User: The target is an archaeal DUF424 family protein, or possibly one domain of it: MVIVGDDMVAKVRVNMFPCENKTEIEVVSNSDGDFIITVVSSCAKAKKFIEGLNPLSLTDLSNKSESKIFKKFIESDMSANCLVLSGVLTAGWVEAGMIARSMAKKGVPLSIEFIE

The starting nanobody is: QVQLQESGGGLVQAGGSLRLSCAASGSISSMNFLGWYRQAPGKLRELVAAITSYGFIHYADSVKGRFTISRDNAKNTVYLQMNSLKAEDTAVYYCNAKLSNDDYFADYWGQGTQVTVSS

The predicted pose of the binder on its target:
């Protein structure tokens, strides 16, 4: 059973098969129009990356060149292909209204698959 | 498929005003994100102003108090009112719209309109 209620919070789980760590990211907006990240992760690198980011703005979610998210990822020890970056952006986009909550509610993964 | 076309750019004196328009070939009332970006020669594209379907509005620090994003759903048009223009505002301005529903995500860009601010 996966459902938390009628209204879905902007929460994602990052699964990256070769990595044994699990990261769950939630983004909520505040009355100032800022976005606040909450993370639960078994990965110390992911926790360090995320816990220095709050608060985020739409610029941080939408403008790669000026984003604190991208700047901090570049400075971090995280592998360049780590999906935690995409997880933060995706949860933020749902909370900001850039991804429909109805799409998020379906639970269809965004994924990279090895084929053949 | 939605096409976006910017207009209203041109040459303007510092301290002047311009209003950019972005006409969409389809409805903008359901768009999840409407934004204006700009790119000056030799620089990366940057977000200038945006509005989301949940009513979040954001302006870059460099334009706060001078620029206003707005929309006219009946005309399927997004606007950027640009006041108190500075030489630093010289750039190509791009309209961006994002649409998301249960099964579909699309990210639309216009071709851009040049704004040149002379001293």
């Amino acid at each position: 059973m996966v459902i938390v209620g009628d209204d879905m919070v902007a929460k994602v789980r990052v699964n990256m098969f070769p990595c044994e760590n699990k990261t769950e990211i939630e983004v909520v907006s505040n009355s100032d129009g800022d976005f606040i990240i909450t993370v639960v992760s078994s990965c110390a690198k992911a926790k360090k990356f995320i816990e220095g980011l709050n608060p985020l703005s739409l610029t941080d979610l939408s403008n790669k060149s000026e984003s604190k998210i991208f700047k901090k990822f570049i400075e971090s020890d995280m592998s360049a292909n780590c999906l935690v970056l995409s997880g933060v952006l995706t949860a933020g986009w749902v909370e900001a209204g850039m991804i429909a909550r109805s799409m998020a509610k379906k639970g269809v993964p965004l994924s990279i698959e090895f084929i053949e | 498929q939605v096409q976006l076309q910017e207009s209203g750019g041109g040459l303007v004196q510092a301290g002047g005003s311009l209003r950019l328009s972005c006409a969409a070939s389809g409805s903008i009332s359901s768009m999840n994100f409407l934004g204006w970006y700009r790119q000056a020669p030799g620089k990366l594209r940057e977000l200038v102003a945006a509005i989301t379907s949940y009513g979040f509005i954001h302006y870059a620090d460099s334009v706060k108090g001078r620029f206003t994003i707005s929309r006219d759903n009946a005309k399927n048009t997004v606007y950027l009112q640009m006041n108190s223009l500075k030489a630093e505002d010289t750039a190509v301005y791009y309209c961006n719209a994002k649409l998301s529903n249960d099964d579909y995500f699309a990210d639309y860009w216009g071709q851009g309109t040049q704004v040149t601010v002379s001293s």

How does it sit?

Expert: All structures and binding effects here are computed, and none is an experimental result. Numbering runs sequentially along each chain, without an antibody scheme.

The binder's CDR1 and CDR2 meet the target around Ala96, Gly97 and Met98, with CDR2 also reaching Phe35 and Leu58. CDR3 runs past target Trp93, Ala100 and Lys106, while the framework rests against target Ser62, Asn63 and Ser65.

User: What do the binder edits Phe56Val, Ser100Glu and Asn101Ser do?

Expert: Phe56 lies against target Ser29, Gly33, Phe35 and Ala96. Ser100 contacts target Ile99 and hydrogen-bonds to Ala100's backbone, while Asn101 only grazes the target. The modelled interaction gets much weaker, with no reliable pose. Valine may underfill the ring's space, or glutamate may crowd the target backbone.

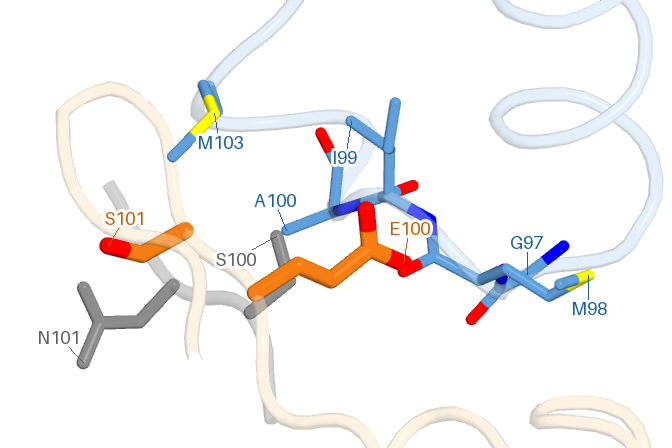
Ser100Glu and Asn101Ser, overlaid on the earlier pose near target Ile99 and Ala100, with old side chains gray, new ones orange and target residues blue. The close-ups each come from a single predicted structure, whose polar contacts are dashed; some don't hold up in repeat predictions, and the text doesn't count them.

User: How about Asn32Met, His58Leu and Ser100Ile?

Expert: Asn32 hydrogen-bonds to target Gly97's backbone and touches Met98. His58 meets target Leu58 and bonds to Thr59, and Ser100 bonds to target Ala100. Predicted binding weakens sharply, and the pose becomes uncertain. Replacing these polar side chains with hydrophobic ones probably sacrifices hydrogen bonds.

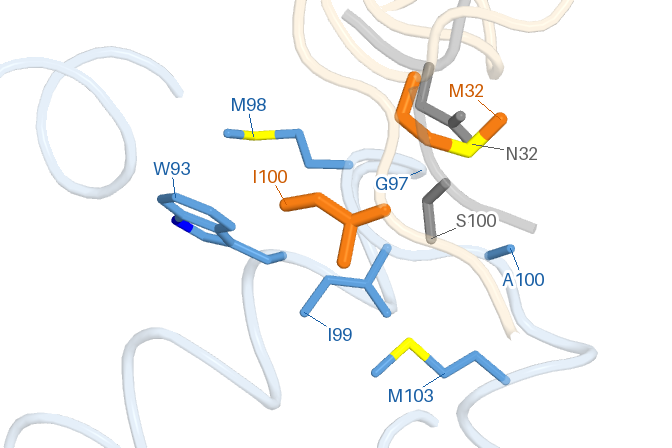
Ser100Ile and Asn32Met beside target Gly97, Met98 and Ala100.

User: And Asp102Gly with Asp103Pro?

Expert: Asp102 hydrogen-bonds to target Ser102, and Asp103 forms a salt bridge with target Lys106. The modelled interaction gets weaker. Both bonds vanish, and binder Phe105 shifts from target Trp93 to Ile99 and Met103. Lost charge pairing and an altered loop shape could both contribute.

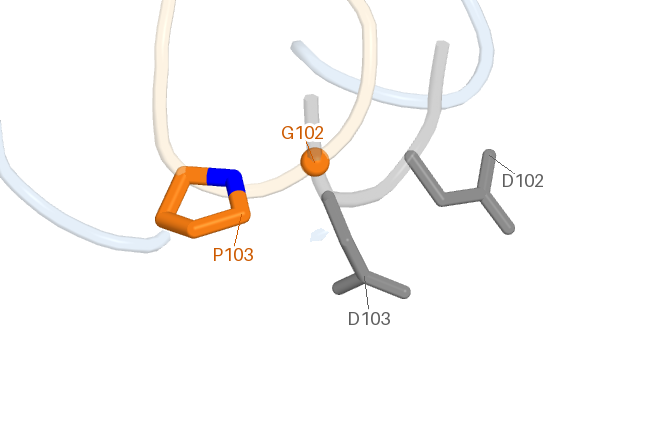
Asp102Gly and Asp103Pro, with the old binder overlaid on the new pose.

User: What about Asn101Met and Asp102Glu?

Expert: Asn101 brushes target Ala100, Ser102 and Met103, and Asp102 bonds to Ser102. The modelled interaction gets stronger, making this variant the baseline. Met101 remains peripheral, while Glu102 trades the hydrogen bond for packing against target Ser102 and Lys106. Its longer reach may help, though neither edit is tested alone.

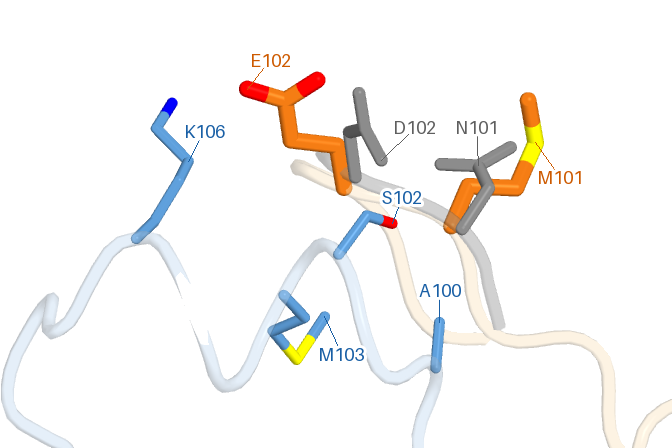
Asp102Glu and Asn101Met near target Ser102, Met103 and Lys106.

User: What happens with Phe33Leu, Ser53Gln and Phe105Tyr?

Expert: Phe33 rests on target Ser62 and Met98, Ser53 bonds to target Gly97's backbone, and Phe105 touches target Trp93. The result is a far weaker modelled interaction, without a dependable pose. Leucine loses a flat ring, and glutamine may be too long for serine's bond.

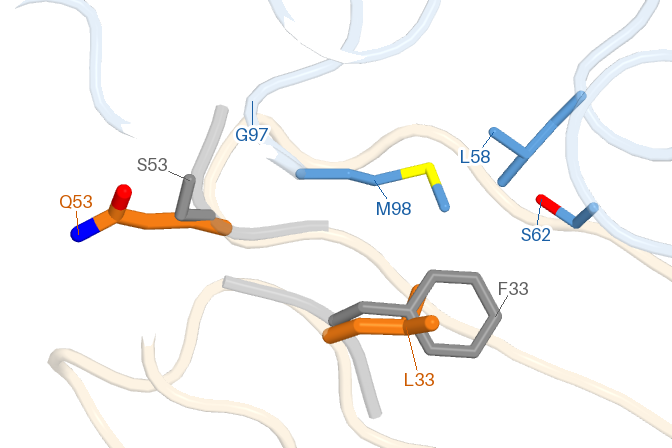
Phe33Leu and Ser53Gln near target Ser62, Gly97 and Met98.

User: And Phe56Tyr with Lys98Val?

Expert: Phe56 covers the patch around target Phe35, and Lys98 lies along target Trp93 and Met98. Predicted binding becomes much weaker, and no placement is trustworthy. Valine may be too short to reach the tryptophan, though the new hydroxyl could also matter.

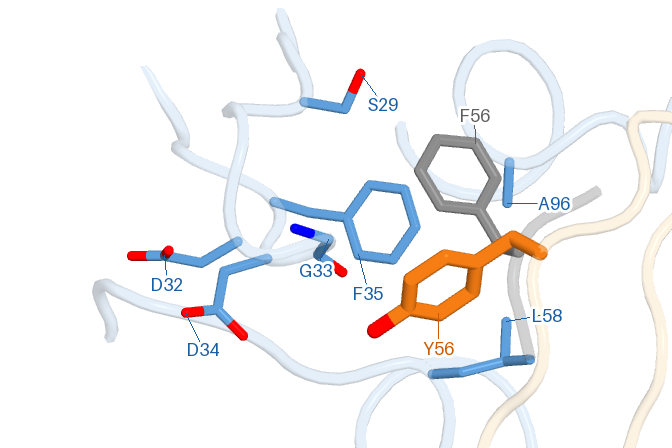
Phe56Tyr, overlaid on the earlier pose near target Ser29, Phe35 and Ala96.

User: Suppose Phe56Tyr comes with Tyr104Ile instead?

Expert: Phe56 has the same neighbours, and Tyr104 just skims target Met103. Again the modelled interaction is far weaker, with no settled pose. The shared edit casts suspicion on Tyr56, but Tyr104 might also support CDR3's shape.

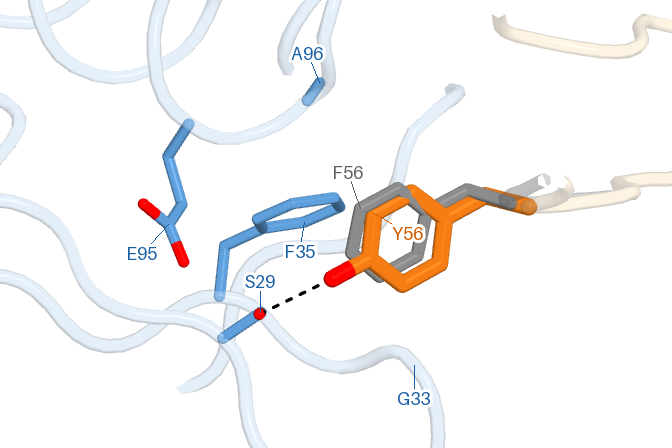
Phe56Tyr beside target Ser29, Gly33 and Phe35.

User: What do Met101Phe and Tyr104His give?

Expert: Both old residues make only glancing contact around target Met103. Computed binding weakens greatly, leaving the pose unresolved. Such light contacts don't explain the loss.

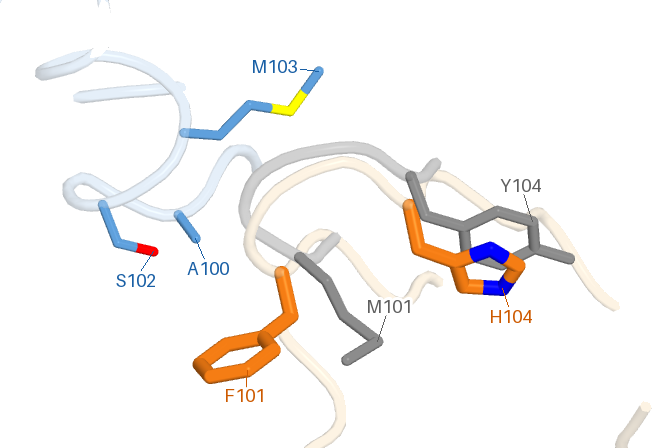
Met101Phe and Tyr104His near target Ala100, Ser102 and Met103.

User: How about Asn32Tyr, His58Gln and Phe105Lys?

Expert: Asn32 bonds to target Gly97, His58 bonds to target Thr59, and Phe105 leans on target Trp93. This variant's modelled interaction is much weaker, and its position is unclear. Tyrosine may not fit asparagine's space, and lysine puts a charge where aromatic side chains met.

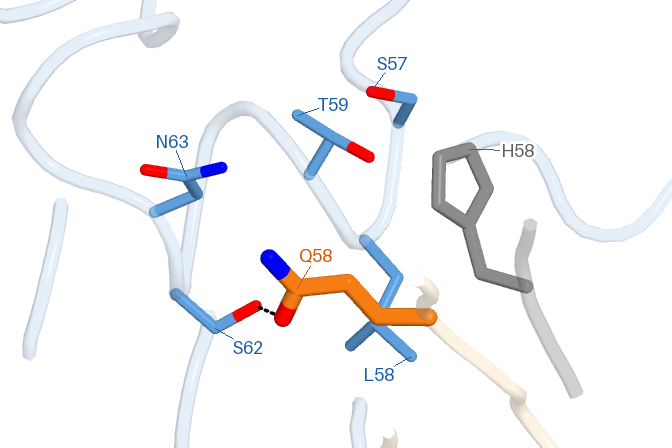
His58Gln near target Leu58, Thr59 and Ser62.

User: And Phe56Tyr, Ser100His and Met101Gly?

Expert: Phe56 sits by target Phe35, Ser100 meets target Ile99 and Ala100, and Met101 hardly engages. The modelled interaction gets weaker, although a pose survives. Tyr56 bonds to target Ser29, so tyrosine can fit here. His100 bonds to the backbone at target Met98 and Ala100 and packs against Trp93, which binder Lys98 and Phe105 both leave. That displacement may outweigh the new bonds.

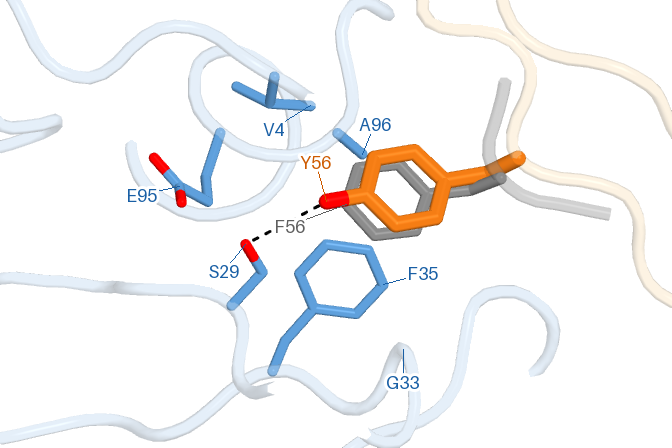
Phe56Tyr among target Ser29, Phe35 and Ala96.

User: What about Asn32Tyr, Tyr54Asp and His58Leu?

Expert: Asn32 and His58 bond to target Gly97 and Thr59 respectively, while Tyr54 covers target Glu95, Ala96 and Gly97. Predicted binding is far weaker, with no credible pose. Besides the likely loss of hydrogen bonds, aspartate could repel Glu95.

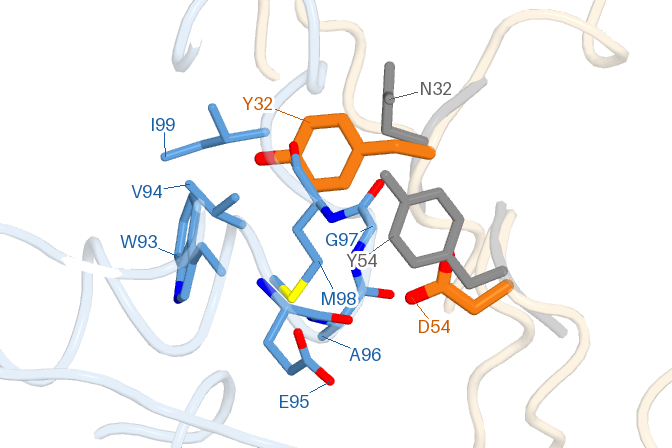
Tyr54Asp and Asn32Tyr, overlaid on the earlier pose near target Glu95, Gly97 and Met98.

User: And Asn32Leu, Ser100Gly and Asp103Glu?

Expert: Asn32 and Ser100 bond to the target backbone, and Asp103 pairs with target Lys106. The modelled interaction weakens drastically, and the binder has no clear placement. Glutamate keeps the charge, so the missing polar groups at 32 and 100 are likelier causes.

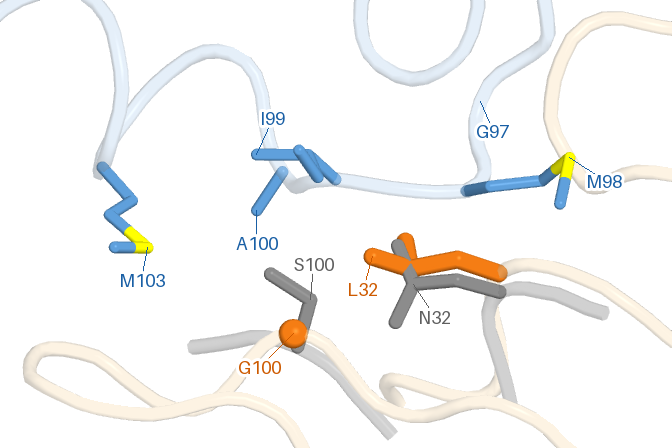
Asn32Leu and Ser100Gly beside target Gly97, Met98 and Ala100.

User: What comes of Asn32Tyr, Lys98Tyr and Ser100Ile?

Expert: Together, the old residues contact target Trp93 and the stretch from Gly97 to Ala100. A much weaker interaction is predicted, again without a firm pose. The bulkier replacements may overcrowd this closely fitted area.

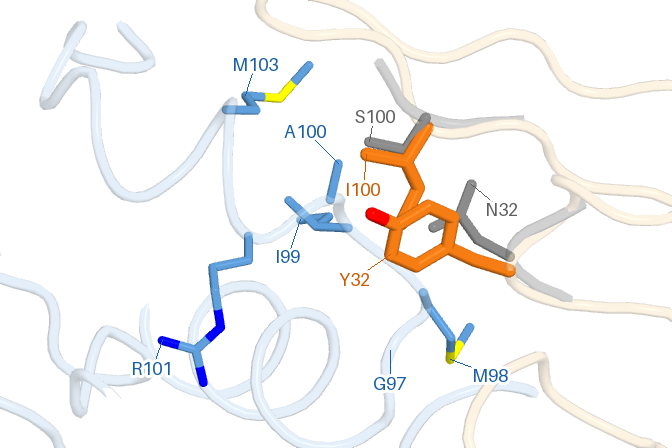
Ser100Ile and Asn32Tyr, overlaid on the earlier pose near target Gly97, Met98 and Ile99.

User: How do Tyr54Asn, Met101Ser and Glu102Asp fare?

Expert: Tyr54 lies over target Glu95 to Gly97, Met101 is peripheral, and Glu102 touches target Ser102 and Lys106. The modelled interaction is about unchanged, so the baseline stays. Asn54 bonds to the backbone of target Glu95 and Ala96, perhaps compensating for the ring. Asp102 also reaches target Lys106, so glutamate's length looks unnecessary for that contact.

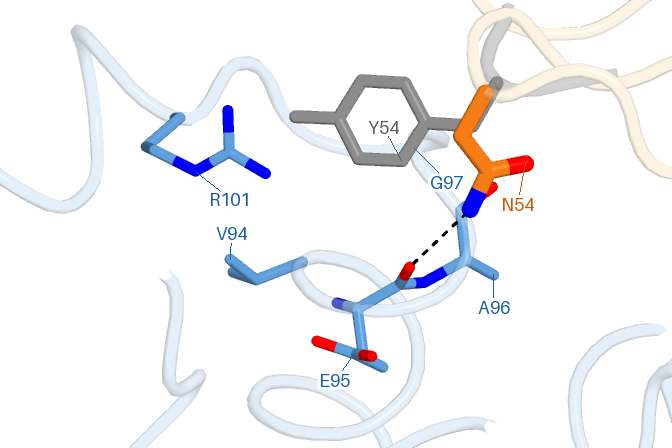
Tyr54Asn beside target Glu95, Ala96 and Gly97.

User: And Tyr54Arg, Lys98Ile and Met101Asn?

Expert: Tyr54 packs by target Glu95, Lys98 spans target Trp93 and Met98, and Met101 scarcely makes contact. Predicted binding gets stronger, and this becomes the baseline. Arg54 forms a salt bridge and a backbone hydrogen bond with target Glu95, despite the like charge of target Arg101 nearby. Ile98 keeps the Trp93 contact, and binder Phe105 gains target Ile99. Charge pairing and hydrophobic packing may both help, while position 101 simply returns to its starting residue.

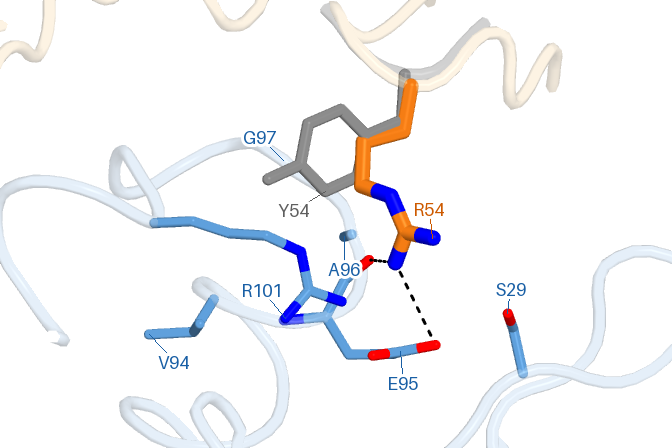
Tyr54Arg near target Glu95, Ala96 and Arg101.

User: What about Asn32Gly, Thr52Tyr and Ser100Thr?

Expert: These old residues bond to the target backbone at Gly97, Ala96 and Ala100 respectively, and Thr52 also touches target Leu58. The modelled interaction gets much weaker, with no convincing pose. Glycine removes a bonding side chain, and tyrosine is probably too large for threonine's place.

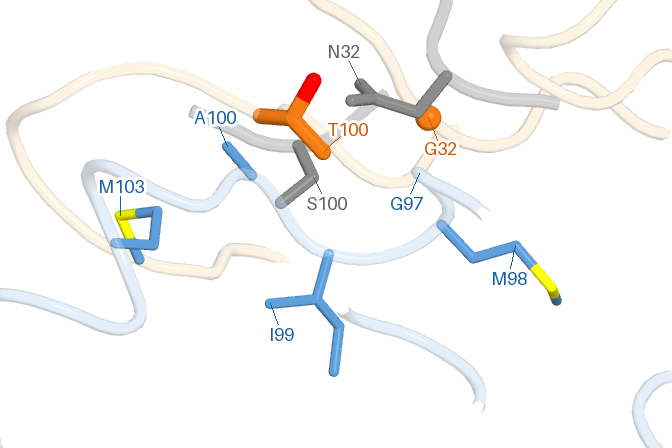
Ser100Thr and Asn32Gly near target Gly97, Ile99 and Ala100.

User: And Ala50Ser, Arg54Gly and Phe56Met?

Expert: Ala50 grazes target Leu58, Arg54 pairs with target Glu95, and Phe56 rests against target Phe35. Computed binding turns far weaker, and the pose is undetermined. Losing the salt bridge and the ring together plausibly leaves CDR2 poorly anchored.

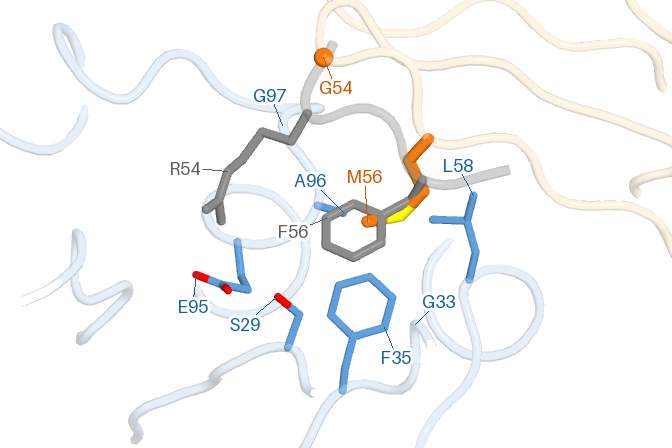
Phe56Met and Arg54Gly near target Phe35, Glu95 and Ala96.

User: How about Asn32Thr, Ala50Thr and Phe56Leu?

Expert: Asn32 bonds to target Gly97, Ala50 sits lightly by target Leu58, and Phe56 covers target Phe35 and Ala96. The predicted interaction is much weaker, with no stable placement. Threonine may not reproduce asparagine's bond, and leucine may cover the patch less well than a ring.

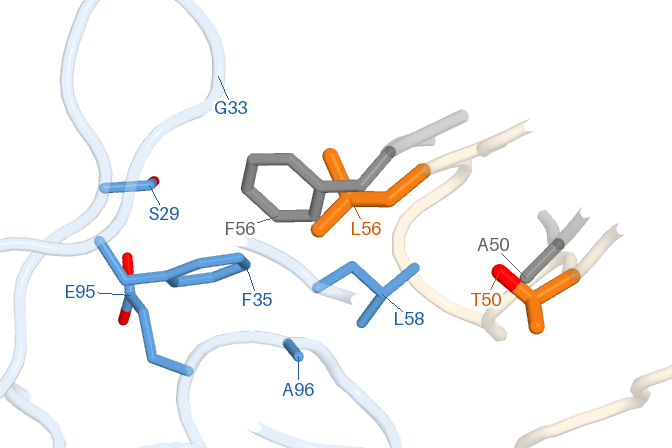
Phe56Leu and Ala50Thr near target Phe35, Leu58 and Ala96.

User: And Ile28Val, Phe33Tyr and Ile57Phe?

Expert: Neither isoleucine consistently touches the target, while Phe33 lies on target Ser62 and Met98. The modelled interaction gets stronger, giving a new baseline. Tyr33 keeps that packing and adds a hydrogen bond to Ser62, the likeliest contribution, though it isn't isolated. Val28 stays clear, and Phe57 brushes target Leu58. Binder Leu47 gains contact with target Thr59, as His58 loses its bond there.

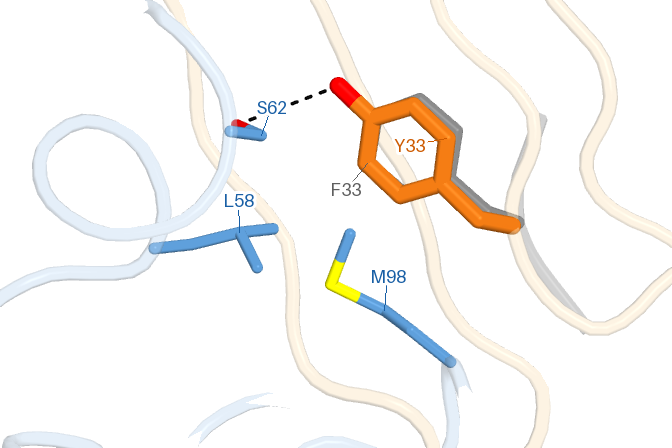
Phe33Tyr beside target Leu58, Ser62 and Met98.

User: Which design comes out best overall?

Expert: That latest baseline, carrying Ile28Val, Phe33Tyr, Tyr54Arg, Ile57Phe, Lys98Ile and Asp102Glu. Its modelled interaction is far stronger than the starting design's, and its interface is confidently predicted.

Its sequence is: QVQLQESGGGLVQAGGSLRLSCAASGSVSSMNYLGWYRQAPGKLRELVAAITSRGFFHYADSVKGRFTISRDNAKNTVYLQMNSLKAEDTAVYYCNAILSNEDYFADYWGQGTQVTVSS

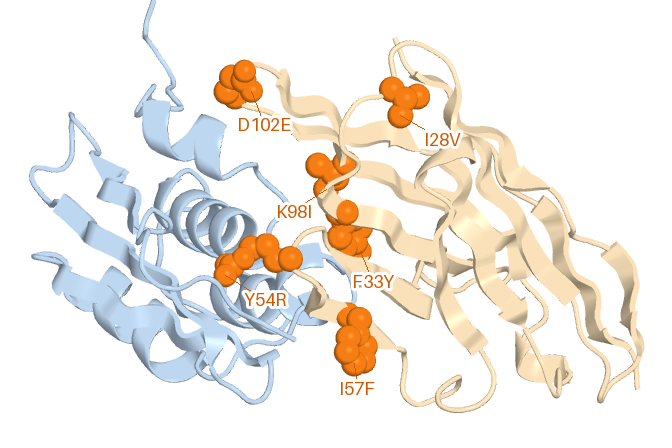
The final complex, with the target pale blue, the binder pale orange and side chains that differ from the start as orange spheres.

User: So what does this target want from a binder?

Expert: The predictions favor small polar side chains against the target backbone from Ala96 to Ala100, supplied by binder Asn32, Thr52, Ser53 and Ser100. Around these, they favor Phe56 against target Phe35, Ile98 and Phe105 against target Trp93, and Tyr33, whose ring and hydroxyl suit target Met98 and Ser62. Binder His58 and the framework cover the surface from target Leu58 to Ser65.

Complementary charges also appear to suit it: binder Arg54 faces target Glu95, and Asp103 faces target Lys106, with an acidic residue retained at binder position 102.

The predictions discourage bulky or hydrophobic replacements for the backbone-bonding residues, removing the ring at 56, an acid at 54, and stripping CDR3's acids. Changing Tyr104 also looks risky despite its light contact. Because every variant combines edits, these preferences remain inferences about individual positions.